Student: The target is PTS Man IIB from Bacilli, with this sequence: MISLLRADDRLVHGLVAVSWTNQLHPDILLVANDHAANDAMTKMTMKLAKPAGVTLGIKDLKTSAKILNSSKYANKKIFVVTINVQDAFTLKQQVSDINKVNIGTAGIHYENAVSVLPQIKMTAEEFKYAKQLNDQGVEVFAQVTPTAESLNYSGIAKAFNK

The starting nanobody is: EVQLLESGGGEVQPGGSLRLSCAASGFTISDYMMSWYRQAPGKQREWVSVINTAGRTAYAESVKGRFTISRDNAKNTLYLQMSSLRAEDTAVYYCAKVEIINGGYIKFYWGQGTLVTVKP

How does it sit on the target?

Tutor: It has no pose that can be predicted with confidence. Every structure and binding outcome here is computed rather than measured.

Student: A58G changes the binder's Ala58 in CDR2, whose contacts are therefore unknown. Does it enhance affinity, reduce it or leave it alone?

Tutor: It greatly enhances predicted affinity, and this mutant becomes the baseline. A pose emerges with Gly58 just brushing the target's helical Met44 and Leu48. Losing the methyl group probably lets the binder settle against that helix.

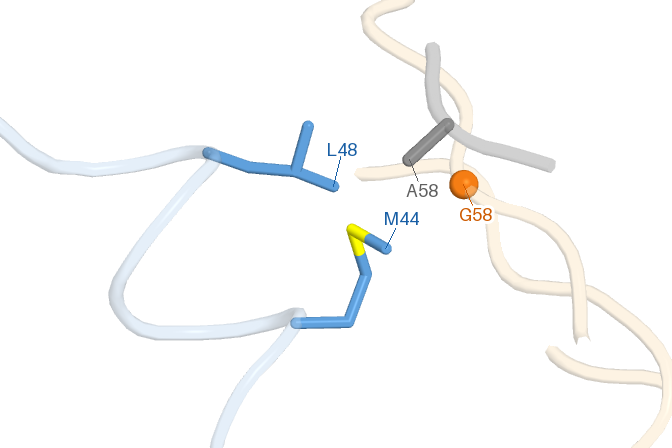
A58G beside target Met44 and Leu48, with the old side chain in gray, the new in orange and target residues in blue. In every panel, a dashed line is a polar contact in that particular model; the text goes by what most predictions agree on, which may be fewer bonds.

Student: Ser35 in CDR1 grazes target Met41. Is S35Y favourable or unfavourable?

Tutor: Very unfavourable, by prediction. No reliable pose remains, perhaps because a ring cannot fit where serine does.

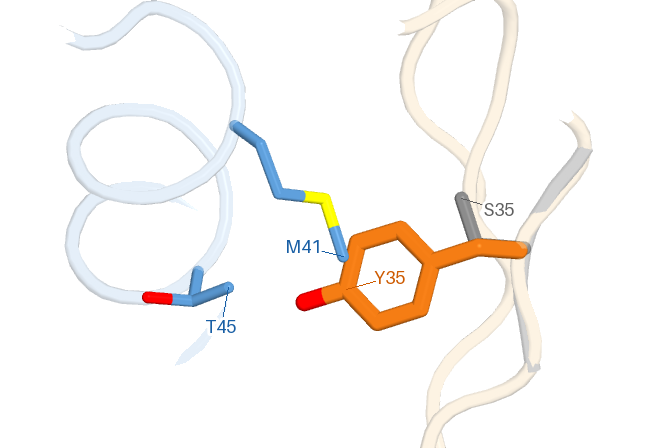
S35Y laid onto the earlier pose, near target Met41 and Thr45.

Student: In CDR3, Gly103 has a backbone-to-backbone hydrogen bond with target Asp9, and Tyr105 rests on target His35. Does binding go down with G103L/Y105R?

Tutor: Yes, predicted binding goes down. Leu103 keeps the bond and meets target Tyr110, but Arg105 finds no lasting partner, and binder Gly104 switches its backbone bond from target His35 to Asp9. Either mutation could be responsible.

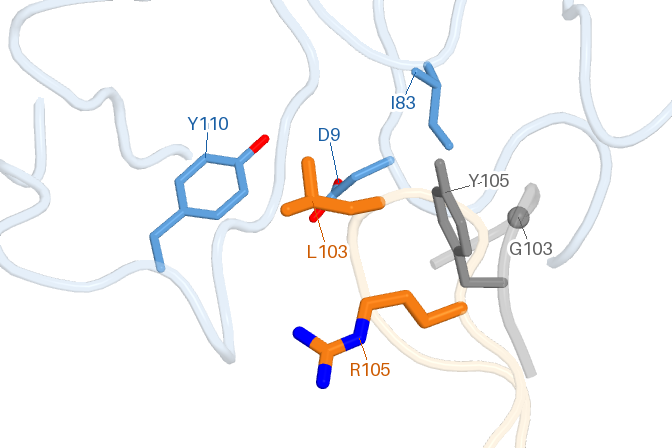
G103L/Y105R near target Asp9, Ile83 and Tyr110, with the old binder laid onto the new pose.

Student: Asn102 in CDR3 lies against target Ile83. Does N102Y/G103L, which also replaces that glycine, damage binding?

Tutor: It does; modelled binding suffers. Tyr102 lies against target Asp9 and His109 instead, and Leu103 against Asp9 and Tyr110. Binder Val50 loses target Met41, and Gly104 its bond to target His35. The new packing apparently cannot repay these losses.

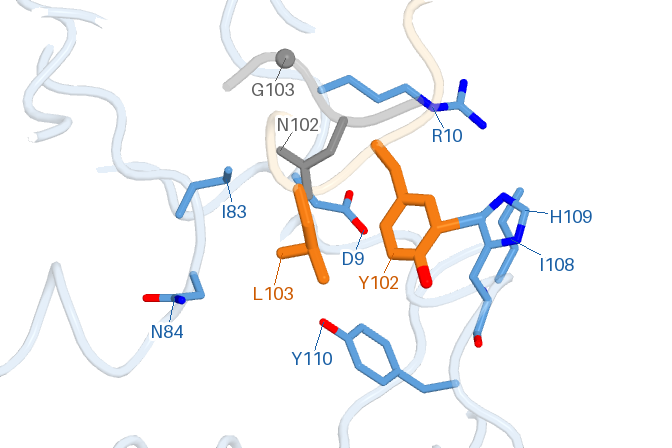
N102Y/G103L near target Asp9, Ile83, His109 and Tyr110, with the old binder laid onto the new pose.

Student: Met33 in CDR1 contacts target Thr45, while Ile106 in CDR3 only skims target Met41, Thr42 and Thr45. How would you categorise M33I/I106Y?

Tutor: As affinity-enhancing in the prediction, so both join the baseline. Tyr106 packs against all three helix residues and hydrogen-bonds to target His13, while Ile33 hardly reaches Thr45. Binder Phe108 replaces Val50 on target Met41. Tyrosine's reach is a plausible cause, though this pair alone cannot assign credit.

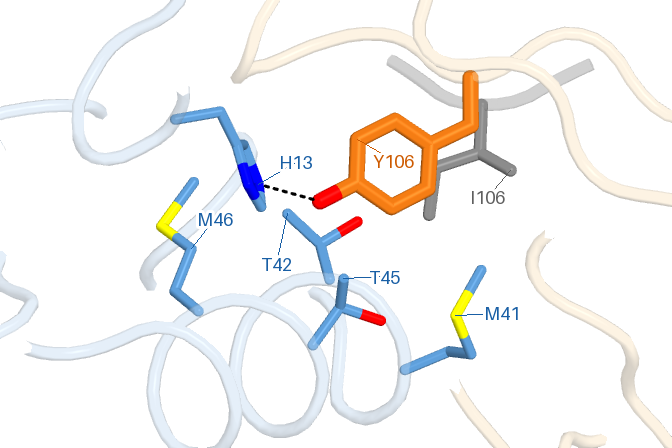
I106Y among target His13, Met41, Thr42 and Thr45.

Student: Asn52 in CDR2 lightly touches target Leu48. Is N52W favourable for binding?

Tutor: It is predicted to be strongly unfavourable. The pose becomes uncertain, possibly because tryptophan is too bulky beside the helix.

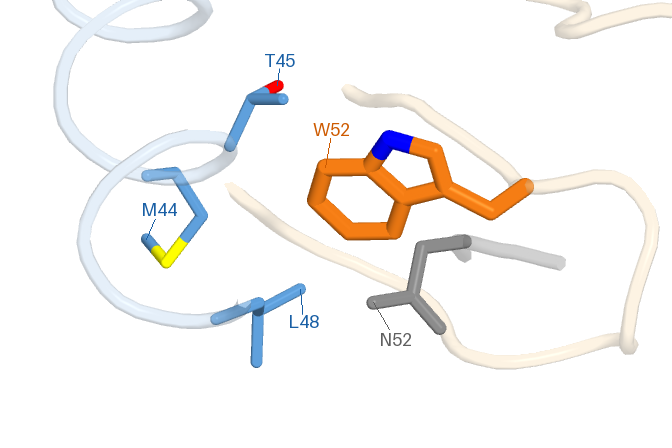
N52W near target Met44, Thr45 and Leu48.

Student: The backbone of binder Gly104 hydrogen-bonds to target His35. Does binding drop after G104D?

Tutor: No, predicted binding rises, and G104D enters the baseline. Asp104 hydrogen-bonds to target Asn33 and nestles against Asn33, His35 and Ile83, although binder Phe108 leaves target Met41. The carboxylate seems to suit this partly polar patch.

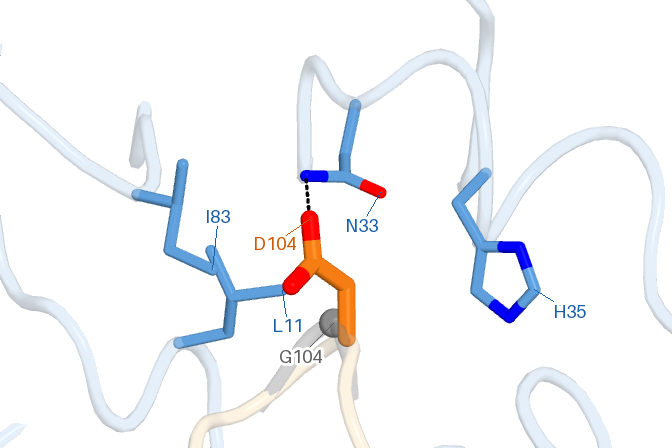
G104D with target Asn33, His35 and Ile83.

Student: Arg56 in CDR2 hydrogen-bonds to the backbone of target Leu48. Does R56K harm binding?

Tutor: It doesn't; computed binding is about the same, and the baseline keeps arginine. Lys56 leans on Leu48 without the bond, suggesting that either long, basic side chain serves.

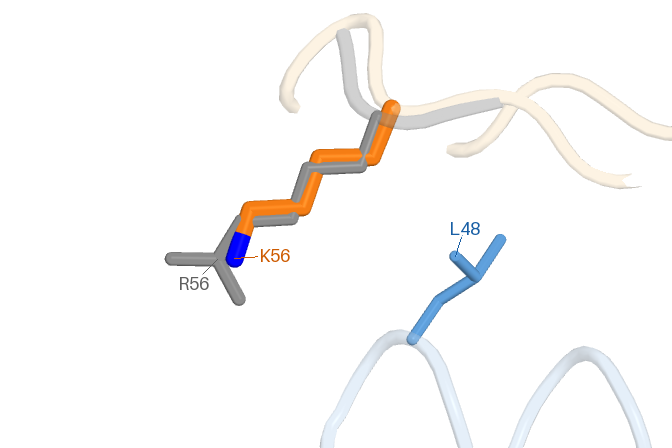
R56K beside target Leu48.

Student: Binder Asn52 grazes target Leu48, and Asp104 holds target Asn33, His35 and Ile83. Is N52H/D104M enhancing, reducing or neutral?

Tutor: It sharply reduces predicted affinity. His52 presses on Leu48, while Met104 keeps His35 and Ile83 but loses Asn33. Binder Val50 also shifts from target Met44 to Met41. The missing hydrogen bond, crowding at 52, or both may be to blame.

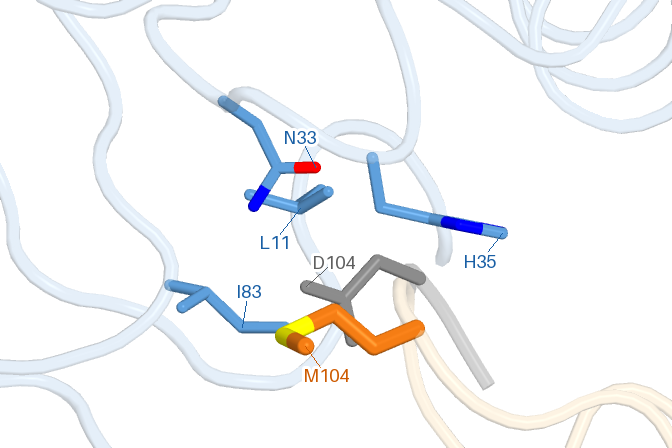
D104M with target Asn33, His35 and Ile83.

Student: Binder Ser35 skims target Met41, and Tyr106 links target His13 with the helix. Is S35H/Y106V favourable or unfavourable?

Tutor: Highly unfavourable in the prediction, with no dependable pose. Histidine may crowd one spot while valine underfills the other, but their effects cannot be separated.

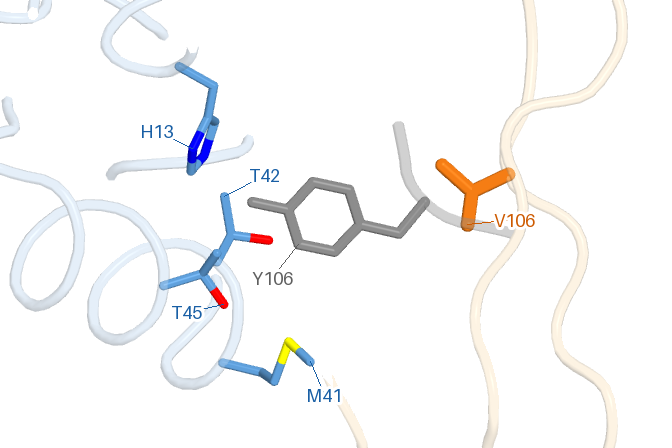
Y106V laid onto the earlier pose, near target His13, Met41, Thr42 and Thr45.

Student: Does binding fall with S35W alone, at that serine beside target Met41?

Tutor: Yes, predicted binding falls steeply, and again the pose is unresolved. Tyrosine, histidine and tryptophan all add a ring, so limited room is the likely explanation.

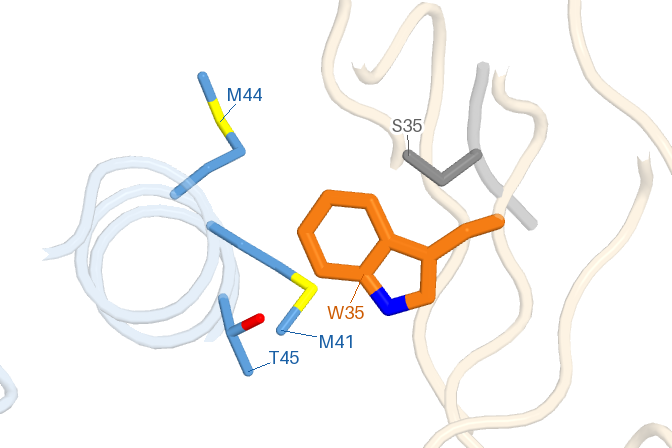
S35W near target Met41, Met44 and Thr45.

Student: Y106I replaces the binder tyrosine touching target His13, Met41, Thr42 and Thr45. Does it damage binding?

Tutor: It does; modelled binding suffers badly. Ile106 retains Met41 and Thr42 but loses Thr45 and the His13 bond, and gains elsewhere do not compensate. Since binder Ile33 is still present, this points to tyrosine as the useful half of M33I/I106Y.

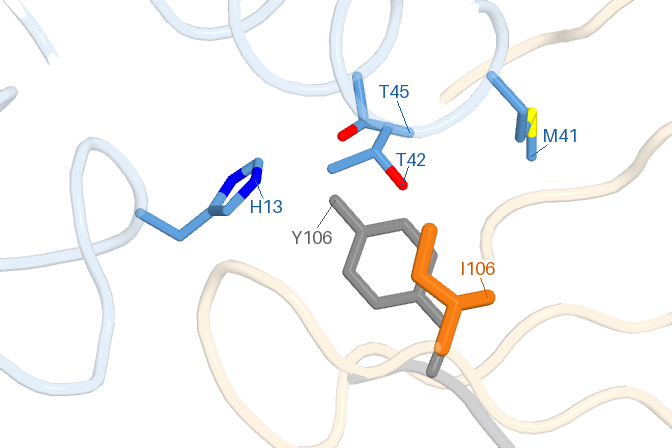
Y106I with target His13, Met41, Thr42 and Thr45.

Student: Binder Gly58 sits just within reach of target Met44 and Leu48. Which category does G58A fall into?

Tutor: Strongly affinity-reducing, as computed. Ala58 contacts both more fully, yet binder Val50 loses Met44. Even a methyl group may act as a wedge, so more contact need not mean a better fit.

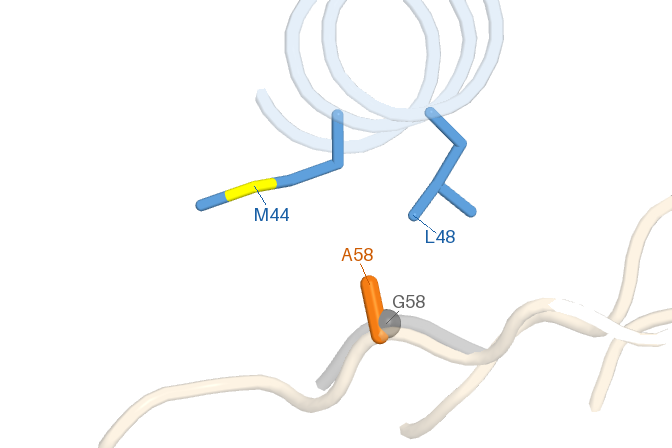
G58A beside target Met44 and Leu48.

Student: Binder Gly103 pairs its backbone with that of target Asp9. Is G103S favourable?

Tutor: It is predicted to be unfavourable. Ser103 keeps that bond, adds one to the backbone of target Arg10 and touches Leu11, while binder Ile100 also bonds to Arg10. However, Asp104 loses its packing against target Asn33 and His35. As with leucine, a side chain here may disturb the neighbouring loop position.

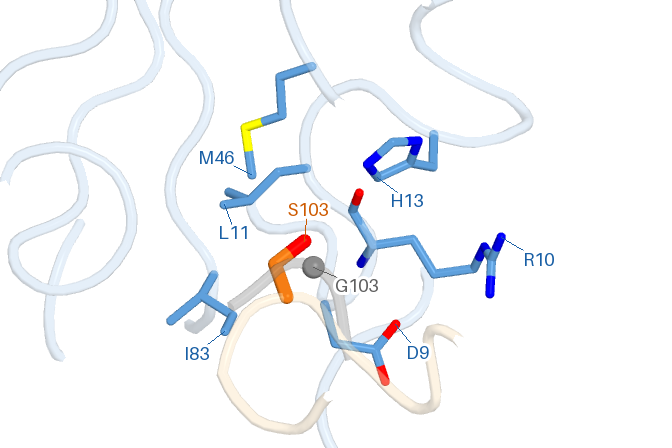
G103S near target Asp9, Arg10 and Leu11.

Student: Ile100 in CDR3 rests against target His13. Does I100P lower binding?

Tutor: Yes, expected binding declines. Pro100 has no stable contact, binder Val98 loses target Met41, and Tyr106 loses target Thr45. Despite new contacts from binder Asn102 and Phe108, proline's rigid backbone probably distorts the loop.

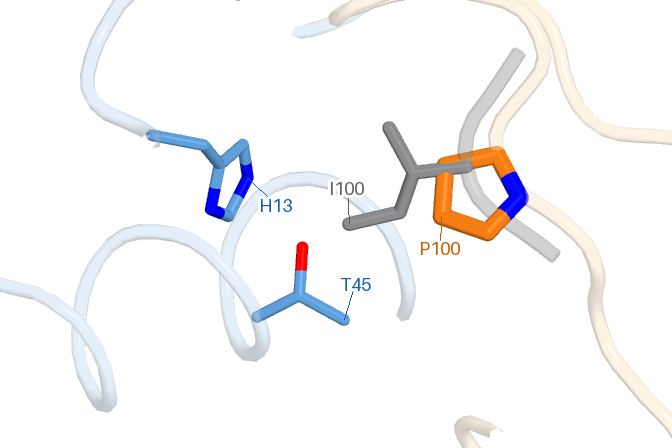
I100P near target His13 and Thr45.

Student: Val98 in CDR3 packs against target Met41. Does V98P hurt binding?

Tutor: It does, severely, in the prediction. Pro98 makes no lasting contact and the pose shifts. Binder Phe108 picks up Met41, but Ile100 leaves target His13 and Asp104 leaves target Asn33. Valine may help position the whole loop.

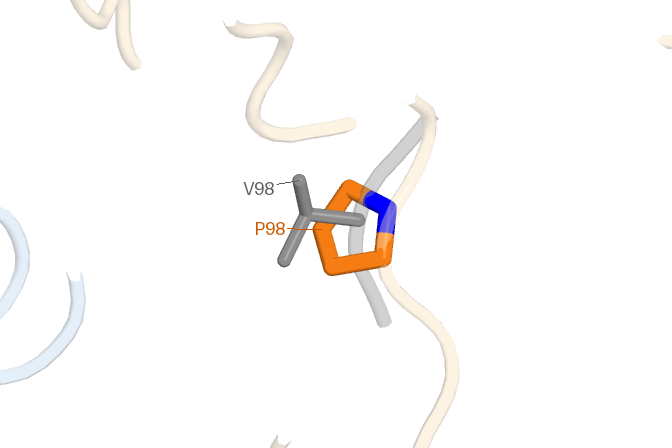
V98P, with the old binder laid onto the new pose and no target residue close enough to draw.

Student: Binder Gly58 brushes target Met44 and Leu48, and Ile101 in CDR3 contacts target His109. How would you classify G58A/I101L?

Tutor: As greatly reducing predicted affinity. Ala58 meets Met44, while Leu101 keeps His109 and adds a backbone hydrogen bond to it. G58A alone could account for the loss, so leucine's own effect is unclear.

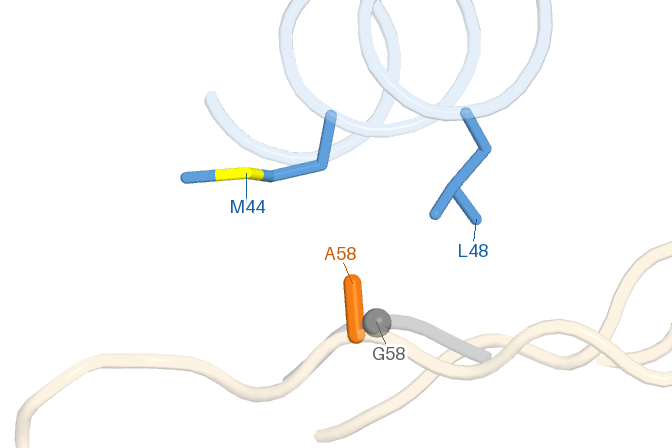
G58A near target Met44 and Leu48.

Student: Y106G removes the binder side chain spanning target His13 and the helix. Favourable or unfavourable?

Tutor: Very unfavourable, as modelled. Gly106 holds nothing steadily, Ile100 loses target His13, and Asp104 loses target Asn33. New contacts from binder Ile33, Val50 and Asn102 do not make up for this, suggesting that tyrosine also steadies its neighbours.

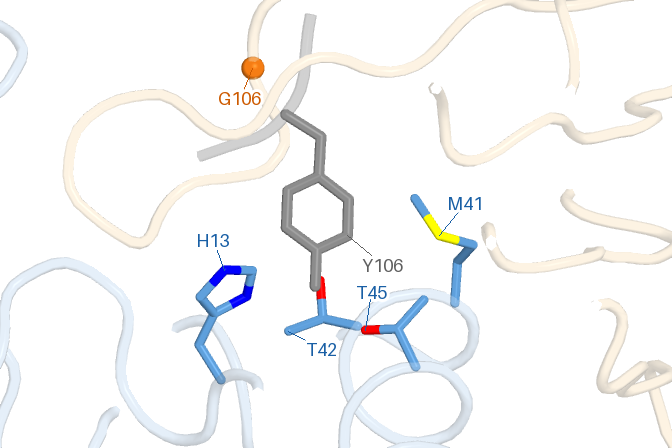
Y106G with target His13, Met41, Thr42 and Thr45.

Student: Which design ranks best overall?

Tutor: The one carrying M33I/A58G/G104D/I106Y. It is predicted to bind far better than the start, with a confidently modelled interface. Its sequence is: EVQLLESGGGEVQPGGSLRLSCAASGFTISDYIMSWYRQAPGKQREWVSVINTAGRTGYAESVKGRFTISRDNAKNTLYLQMSSLRAEDTAVYYCAKVEIINGDYYKFYWGQGTLVTVKP

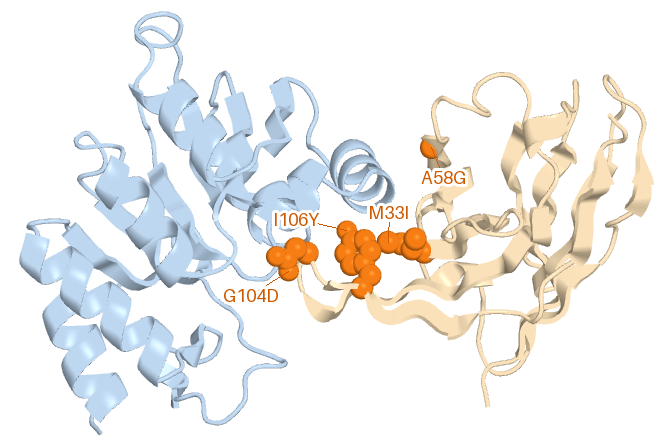
The final complex, with the target pale blue, the binder pale orange and side chains that differ from the start as orange spheres.

Student: What does this target want from a binder?

Tutor: The predictions favour hydrophobic cover for the target helix around Met41 and Met44, supplied by the binder's framework Trp47 along with Val50 and Val98. They favour tyrosine at 106, long enough to cover that helix and bond to target His13, and aspartate at 104 to bond with target Asn33. Binder Ile100 and Ile101 provide nonpolar packing against target His13 and His109, and either arginine or lysine at 56 serves beside target Leu48.

Elsewhere they favour small binder residues: glycine at 58 against the helix, glycine at 103 where the backbone pairs with target Asp9, and serine at 35. They argue against rings at 35 and 52, proline at 98 or 100, and smaller side chains at 106.